User: The target is 4a-hydroxytetrahydrobiopterin dehydratase: MYVALIAQWQRRILVDTALRRMSSCTLGTPRRDVSREARCVPCEGIGSALSAEQVAELVATKTPQWTTTPDTKRLHRTWVRPNFKDAMEFLNRIADVAEKEGHHPDLHLTNWNRVRVELWTHALGGLTENDFILAMKVDEIAEQGQK

The starting nanobody, numbered sequentially, is: QVQLVESGGGLVQAGDSLRLSCAASGRTSYPGYTGWFRQALGKEREFVAVITYLLGRTYYTDSVKGRFTISRDNAKNTVYLQMNSLKPEDTAVYYCARAEYARDSDYAREDAYDYWGQGTQVTVSS

Folding the sequences together gives this model.
Amino acid sequence: MYVALIAQWQRRILVDTALRRMSSCTLGTPRRDVSREARCVPCEGIGSALSAEQVAELVATKTPQWTTTPDTKRLHRTWVRPNFKDAMEFLNRIADVAEKEGHHPDLHLTNWNRVRVELWTHALGGLTENDFILAMKVDEIAEQGQK
Amino acid sequence: QVQLVESGGGLVQAGDSLRLSCAASGRTSYPGYTGWFRQALGKEREFVAVITYLLGRTYYTDSVKGRFTISRDNAKNTVYLQMNSLKPEDTAVYYCARAEYARDSDYAREDAYDYWGQGTQVTVSS
């Protein structure tokens, strides 16, 4: 049951992403003008994977409290929250933003109050601008909880 | 929510330049991207250019590439469209539009945008 539901959700997400990219490529690419080029301009939009150089710059300037994995394909940060209820409320606020962004982080709550958030763009196997925008919004949520 | 106000439109001659501005007001922390669209009389609204908030990546429709430049000033919450070498075919109402979330969306589609300005007329005479 759970495995089938997970596979169905993953397949639906991948299909939707592929259809949007194919539709975007068809709409944004003047196929008759550039039929021999492999690139599709709309496919380079918000879904384009970032270079390691771009990742390092964004970490340094926008998300300095976040850590990249050695391969620069994932971004993560950990908090120790005051208590379990506060950790759950923090995660629920993250979920609200993630749904609006259409971009979903990996969320971990362990040891009753340890929250780890890991960001990556699954369809591309790496980091995109969306991951960093979501990281900055998560940081804002974390700051609001300190008031 | 967010309000977008375009300015800088007007009547110019072919070959002239104009600079459009799109000032955003209201609450937002980190929008996804801002685009310009245009609608000529009797035609559907079409994509012109887009700039992403975070990296400032830009994309243009082919008919304006090399003539138009989109730019941003995030501190002023303003996006600009510098239009050089204007042609009569550029005559249209120009709209700015803003995506508040960085969704995996086709930025050339109107439904990718959450807020729209009222438009500013650009008329290029021969």

Model: Every structure and outcome here is a model's prediction, not an experimental measurement.

User: How does the L55H, R103E mutant bind compared with the starting template?

Model: It is predicted to bind far more weakly. In the template, Leu55 rests against the target's Leu58 and Glu129, and Arg103 against its Glu101. The mutant cannot be placed reliably. Burying polar histidine or pairing two acids could each be responsible.

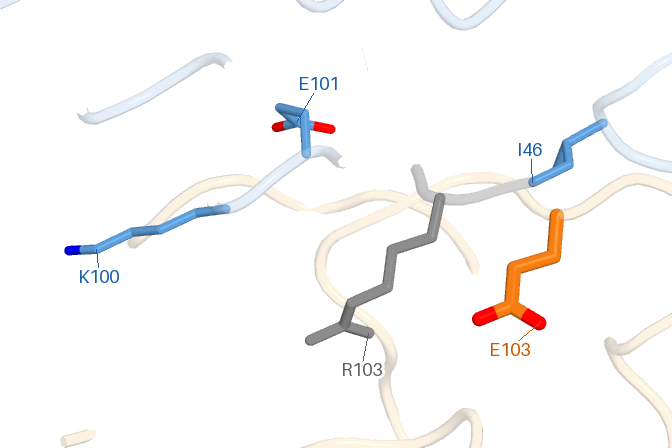
R103E, overlaid on the earlier pose near target Lys100 and Glu101, with the old side chain gray, the new orange and target residues blue. The close-ups each come from a single predicted structure, whose polar contacts are dashed; the text follows the consensus of the predictions, so the two can differ.

User: How do A99K and D104E affect the bound state?

Model: The model stabilises it, so this mutant becomes the template. Lys99 hydrogen-bonds to the target's Asn130, where alanine had no lasting contact. Glu104 gives up aspartate's bonds to target Arg20 and Asn130 as the binder shifts. Neither substitution can be credited alone.

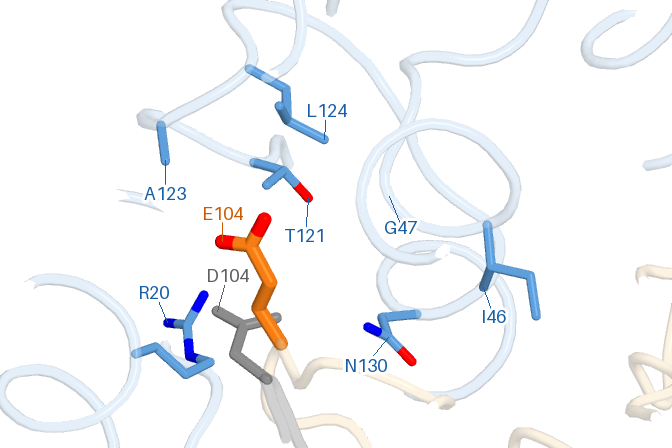
D104E with target Arg20, Thr121 and Asn130.

User: Is Y59L with Y107F a gain, a loss or neutral?

Model: A predicted loss. Leu59 packs against the target's Val41 and Ile46, whereas tyrosine only grazed Ile46. Phe107 keeps Ile46 but loses tyrosine's contact with target Pro42, and the binder's Lys99 loses its hydrogen bond.

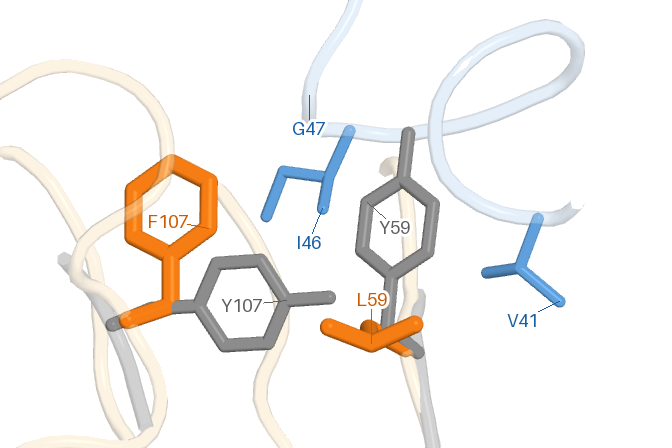
Y59L and Y107F near target Val41 and Ile46, with the old binder overlaid on the new pose.

User: How does Y59L with S105D compare with the template?

Model: Its modelled binding is weaker. Leu59 now meets the target's Cys43, and Asp105 brushes its Arg39, where serine had no steady partner. The binder moves, breaking the hydrogen bonds from its Lys99 to target Asn130 and its Ala102 to target Glu101.

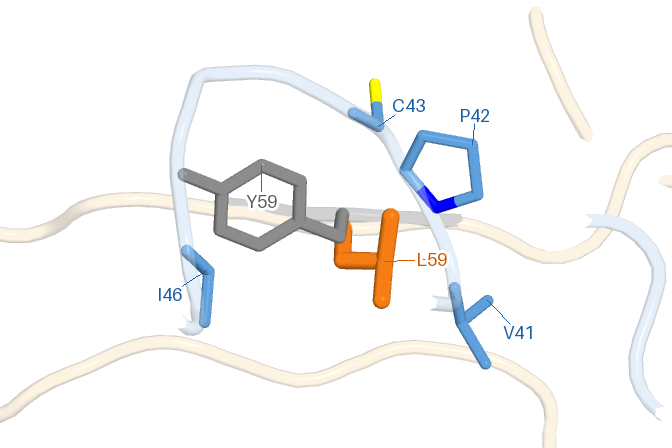
Y59L near target Cys43 and Ile46, with the old binder overlaid on the new pose.

User: What does Y59L alone do to the complex?

Model: It destabilises the predicted complex. Leu59 again reaches the target's Cys43, while the binder's Lys99, Ala102 and Arg103 lose contacts. All three Leu59 mutants shift and fare worse, suggesting that tyrosine helps orient the binder despite its light contact.

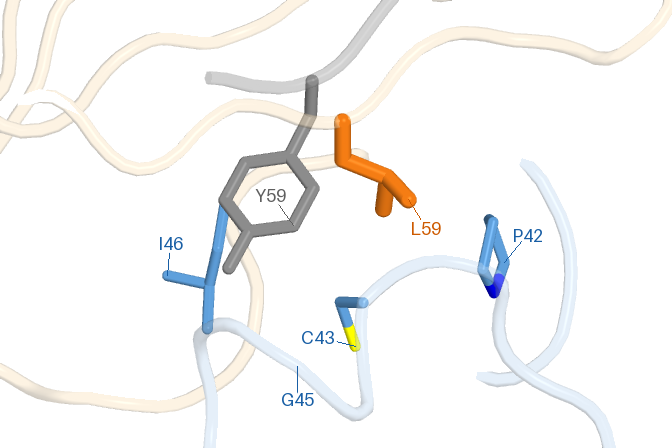
Y59L with target Cys43 and Ile46.

User: How would you label G32S?

Model: A computed gain, making this the template. Glycine merely skimmed the target's Ile133, whereas serine's small hydroxyl hydrogen-bonds to its Asn130. The binder's Lys99 and Arg103 release that asparagine, and its Glu104 settles against target Thr128. Serine may simply be a better-placed partner for the amide.

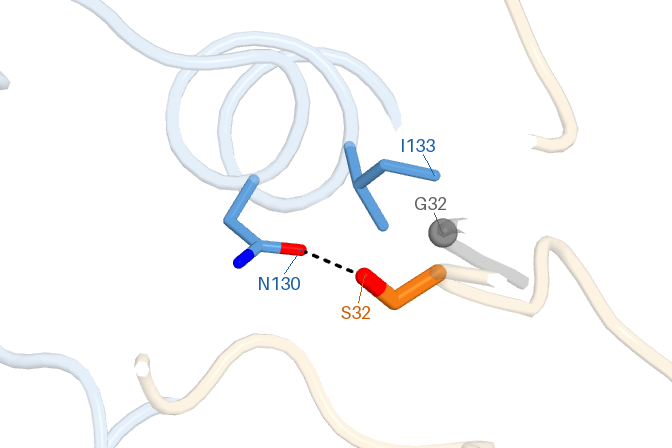
G32S with target Asn130 and Ile133.

User: How does the S105D, A108S mutant bind?

Model: More tightly, by prediction, and both substitutions join the template. Position 105 has no steady target contact before or after, and Ser108 loses alanine's faint touch on the target's Val41. The pose moves, but the contacts do not explain the improvement.

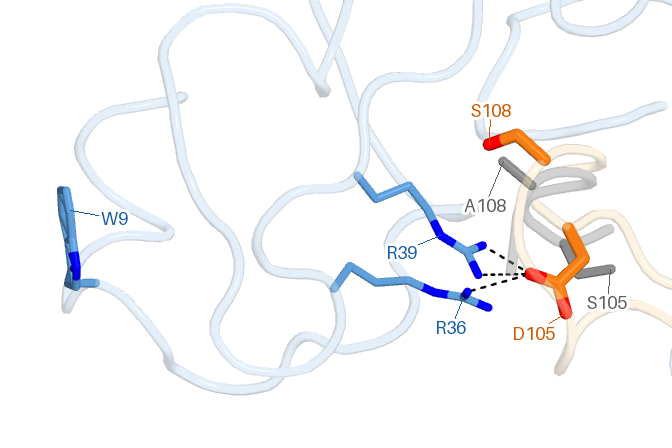
S105D and A108S with target Trp9, Arg36 and Arg39.

User: What is the impact of D105E on the bound state?

Model: It is strongly destabilised in the model. The charge is unchanged, and neither acid holds a lasting target contact. The longer side chain might disturb the shape of CDR3, but the contacts offer no explanation.

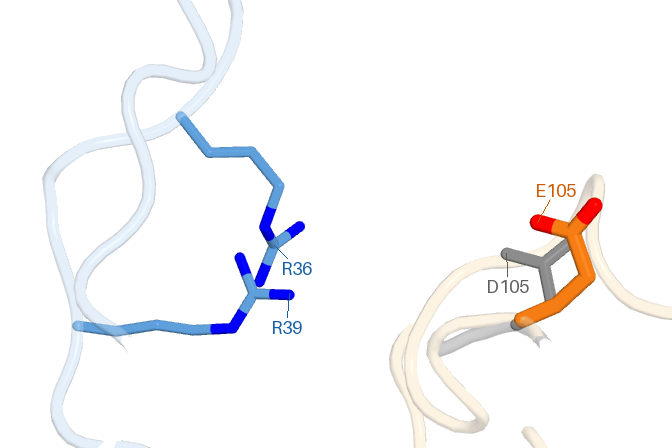
D105E with target Arg36 and Arg39.

User: Gain, loss or neutral for R57S with Y107M?

Model: A modelled loss. Arg57 forms a salt bridge with the target's Glu129, bonds to its Gly45 backbone and packs against its Ile46. Short, uncharged serine does none of this. Met107 keeps Ile46 but lets go of target Pro42, so either substitution could contribute.

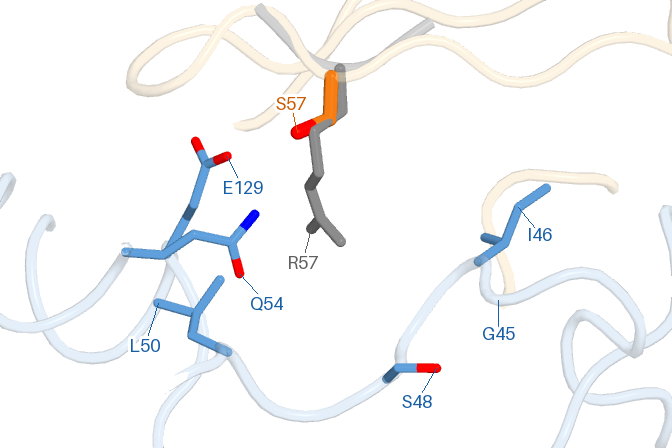
R57S with target Gly45, Ile46 and Glu129.

User: How does Y33D bind relative to the template?

Model: Binding is expected to be far weaker. Tyr33 covers the target's Ile46, while aspartate only grazes its Asn130. A short, charged side chain probably cannot replace the ring against that nonpolar surface. The binder's Tyr30 also loses its hold on target Met136 and its bond to Glu140.

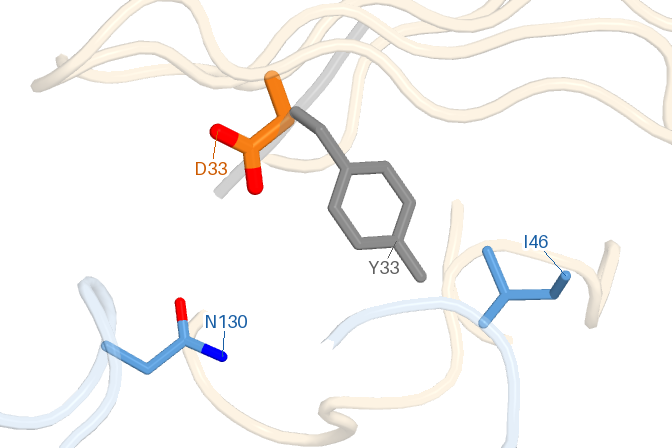
Y33D with target Ile46 and Asn130.

User: How does L55F affect the complex?

Model: It greatly destabilises the computed complex, leaving no trustworthy pose. Leu55 fits against the target's Gln54, Leu58 and Glu129, bonding to Glu129 through its own backbone. Phenylalanine is also hydrophobic, so shape is the likely problem, and the earlier histidine may have shared it.

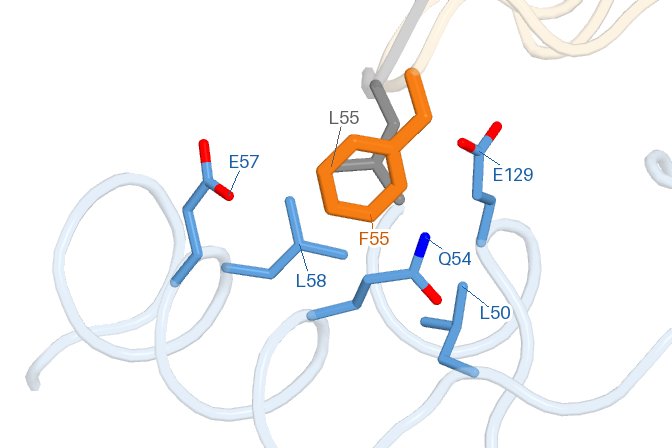
L55F with target Gln54, Leu58 and Glu129.

User: Which label fits Y30S with Y53R?

Model: A large predicted loss. Tyr30 lies along the target's Ile133, Met136, Lys137 and Glu140, hydrogen-bonding to the last, and serine keeps none of this. Arg53 gains packing on Ile133 and a backbone bond to target Glu129, which tyrosine only brushed. Losing the Tyr30 ring is a plausible cause, though it is not isolated.

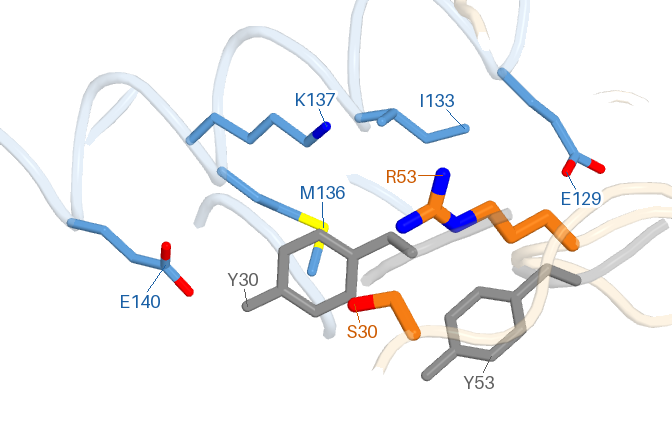
Y30S and Y53R with target Glu129, Ile133, Met136, Lys137 and Glu140.

User: How does R57L compare in binding?

Model: It is modelled as weaker. Leucine only skims the target's Gly45, Ile46, Glu129 and nearby residues, losing arginine's salt bridge and hydrogen bond. Together with the serine mutant, this suggests that the position needs reach and positive charge.

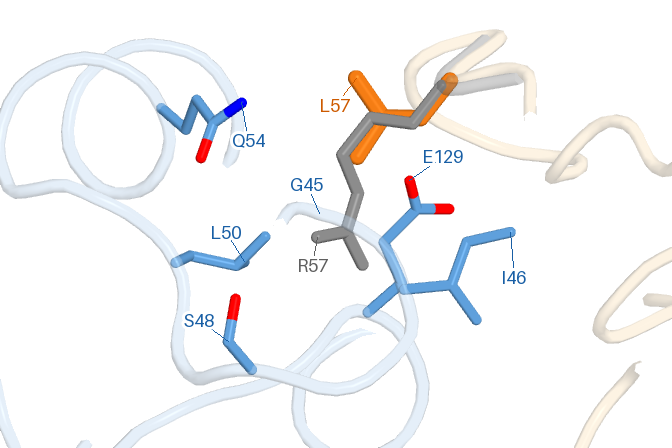
R57L with target Gly45, Ile46 and Glu129.

User: What happens to the bound state with L54Q and E100D?

Model: It is predicted to be much less stable. Leu54 nestles among the target's Leu58, Lys62, Glu129, Phe132, Ile133 and Met136. Glutamine hydrogen-bonds to Lys62 but packs only against Glu129 and Ile133. Both acids at binder position 100 make just glancing contact, so lost hydrophobic packing is the likelier cause.

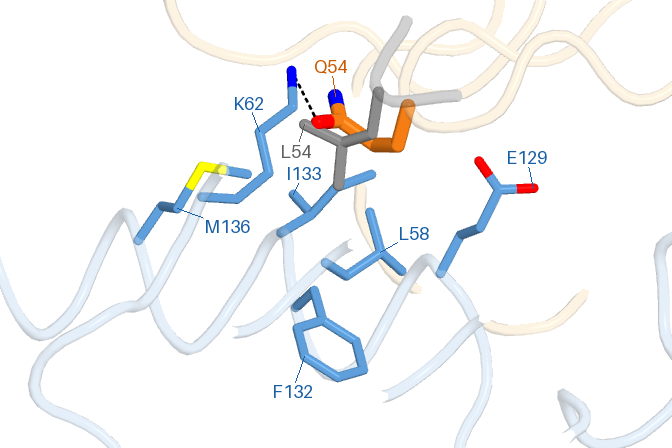
L54Q with target Leu58, Lys62, Phe132 and Met136.

User: Is L54T a gain, a loss or neutral?

Model: A large computed loss. Threonine hydrogen-bonds to the target's Glu129, but of leucine's packing partners it retains only Ile133. As with glutamine, a polar bond appears to be poor compensation for leaving this largely hydrophobic pocket underfilled.

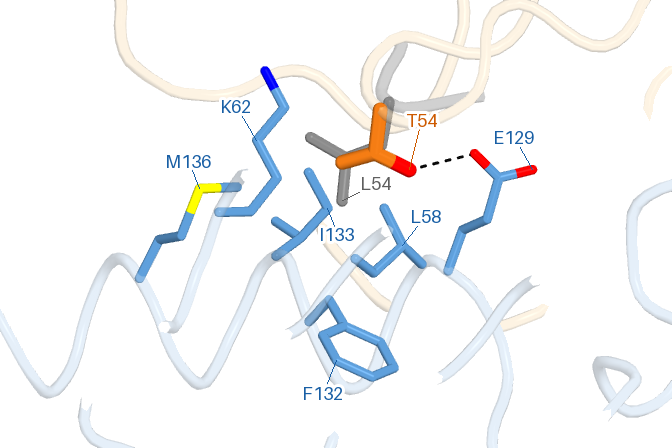
L54T with target Glu129, Phe132, Ile133 and Met136.

User: How does the Y101H, D106W mutant bind?

Model: More weakly, the model predicts. His101 keeps tyrosine's contact with the target's Glu101 but loses its Lys100. Trp106 packs against target Pro42 and Cys43, where aspartate only brushed Cys40. Meanwhile the binder's Val50 and Thr52 slip off target Ile46, so the added bulk may displace existing packing, though the two effects cannot be separated.

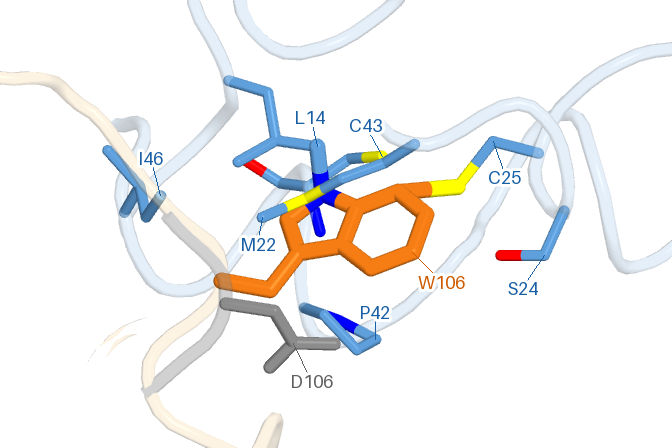
D106W with target Pro42, Cys43 and Ile46.

User: Which design is best overall?

Model: The template carrying G32S, A99K, D104E, S105D and A108S, which has a confidently modelled interface and is predicted to bind far better than the start: QVQLVESGGGLVQAGDSLRLSCAASGRTSYPSYTGWFRQALGKEREFVAVITYLLGRTYYTDSVKGRFTISRDNAKNTVYLQMNSLKPEDTAVYYCARKEYAREDDYSREDAYDYWGQGTQVTVSS

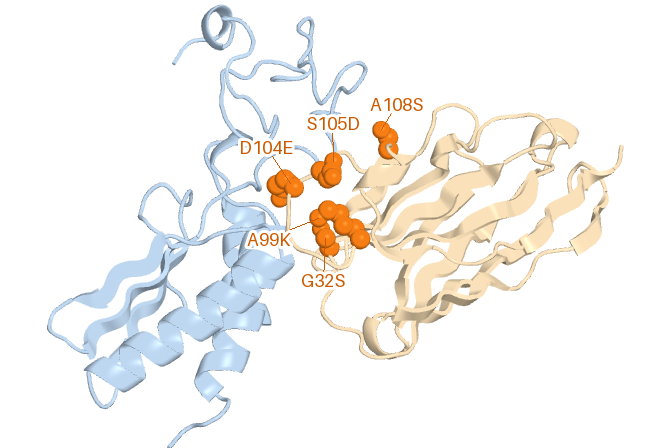
The final complex, with the target pale blue, the binder pale orange and the substituted side chains as orange spheres.

User: What does this target want from a binder?

Model: The predictions favor leucines at binder positions 54 and 55, the first filling the pocket around target Leu58, Phe132 and Met136, the second fitting beside it. They favor Arg57 to pair with target Glu129, Tyr33 to cover Ile46, and Ser32 to hydrogen-bond with Asn130.

With less certainty, because these changed only in pairs, they favor Tyr30 along the target's Ile133 to Glu140 helix, Tyr101 against its Lys100 and Glu101, Tyr107 against its Pro42 and Ile46, and Glu104, which ultimately bonds to its Thr128 and Asn130.

They disfavor polar residues at binder position 54, rings at 55, aspartate at 33 and uncharged replacements at 57. Leucine at 59 and glutamate at 105 are also best avoided, even though the residues they replace make little or no contact with the target.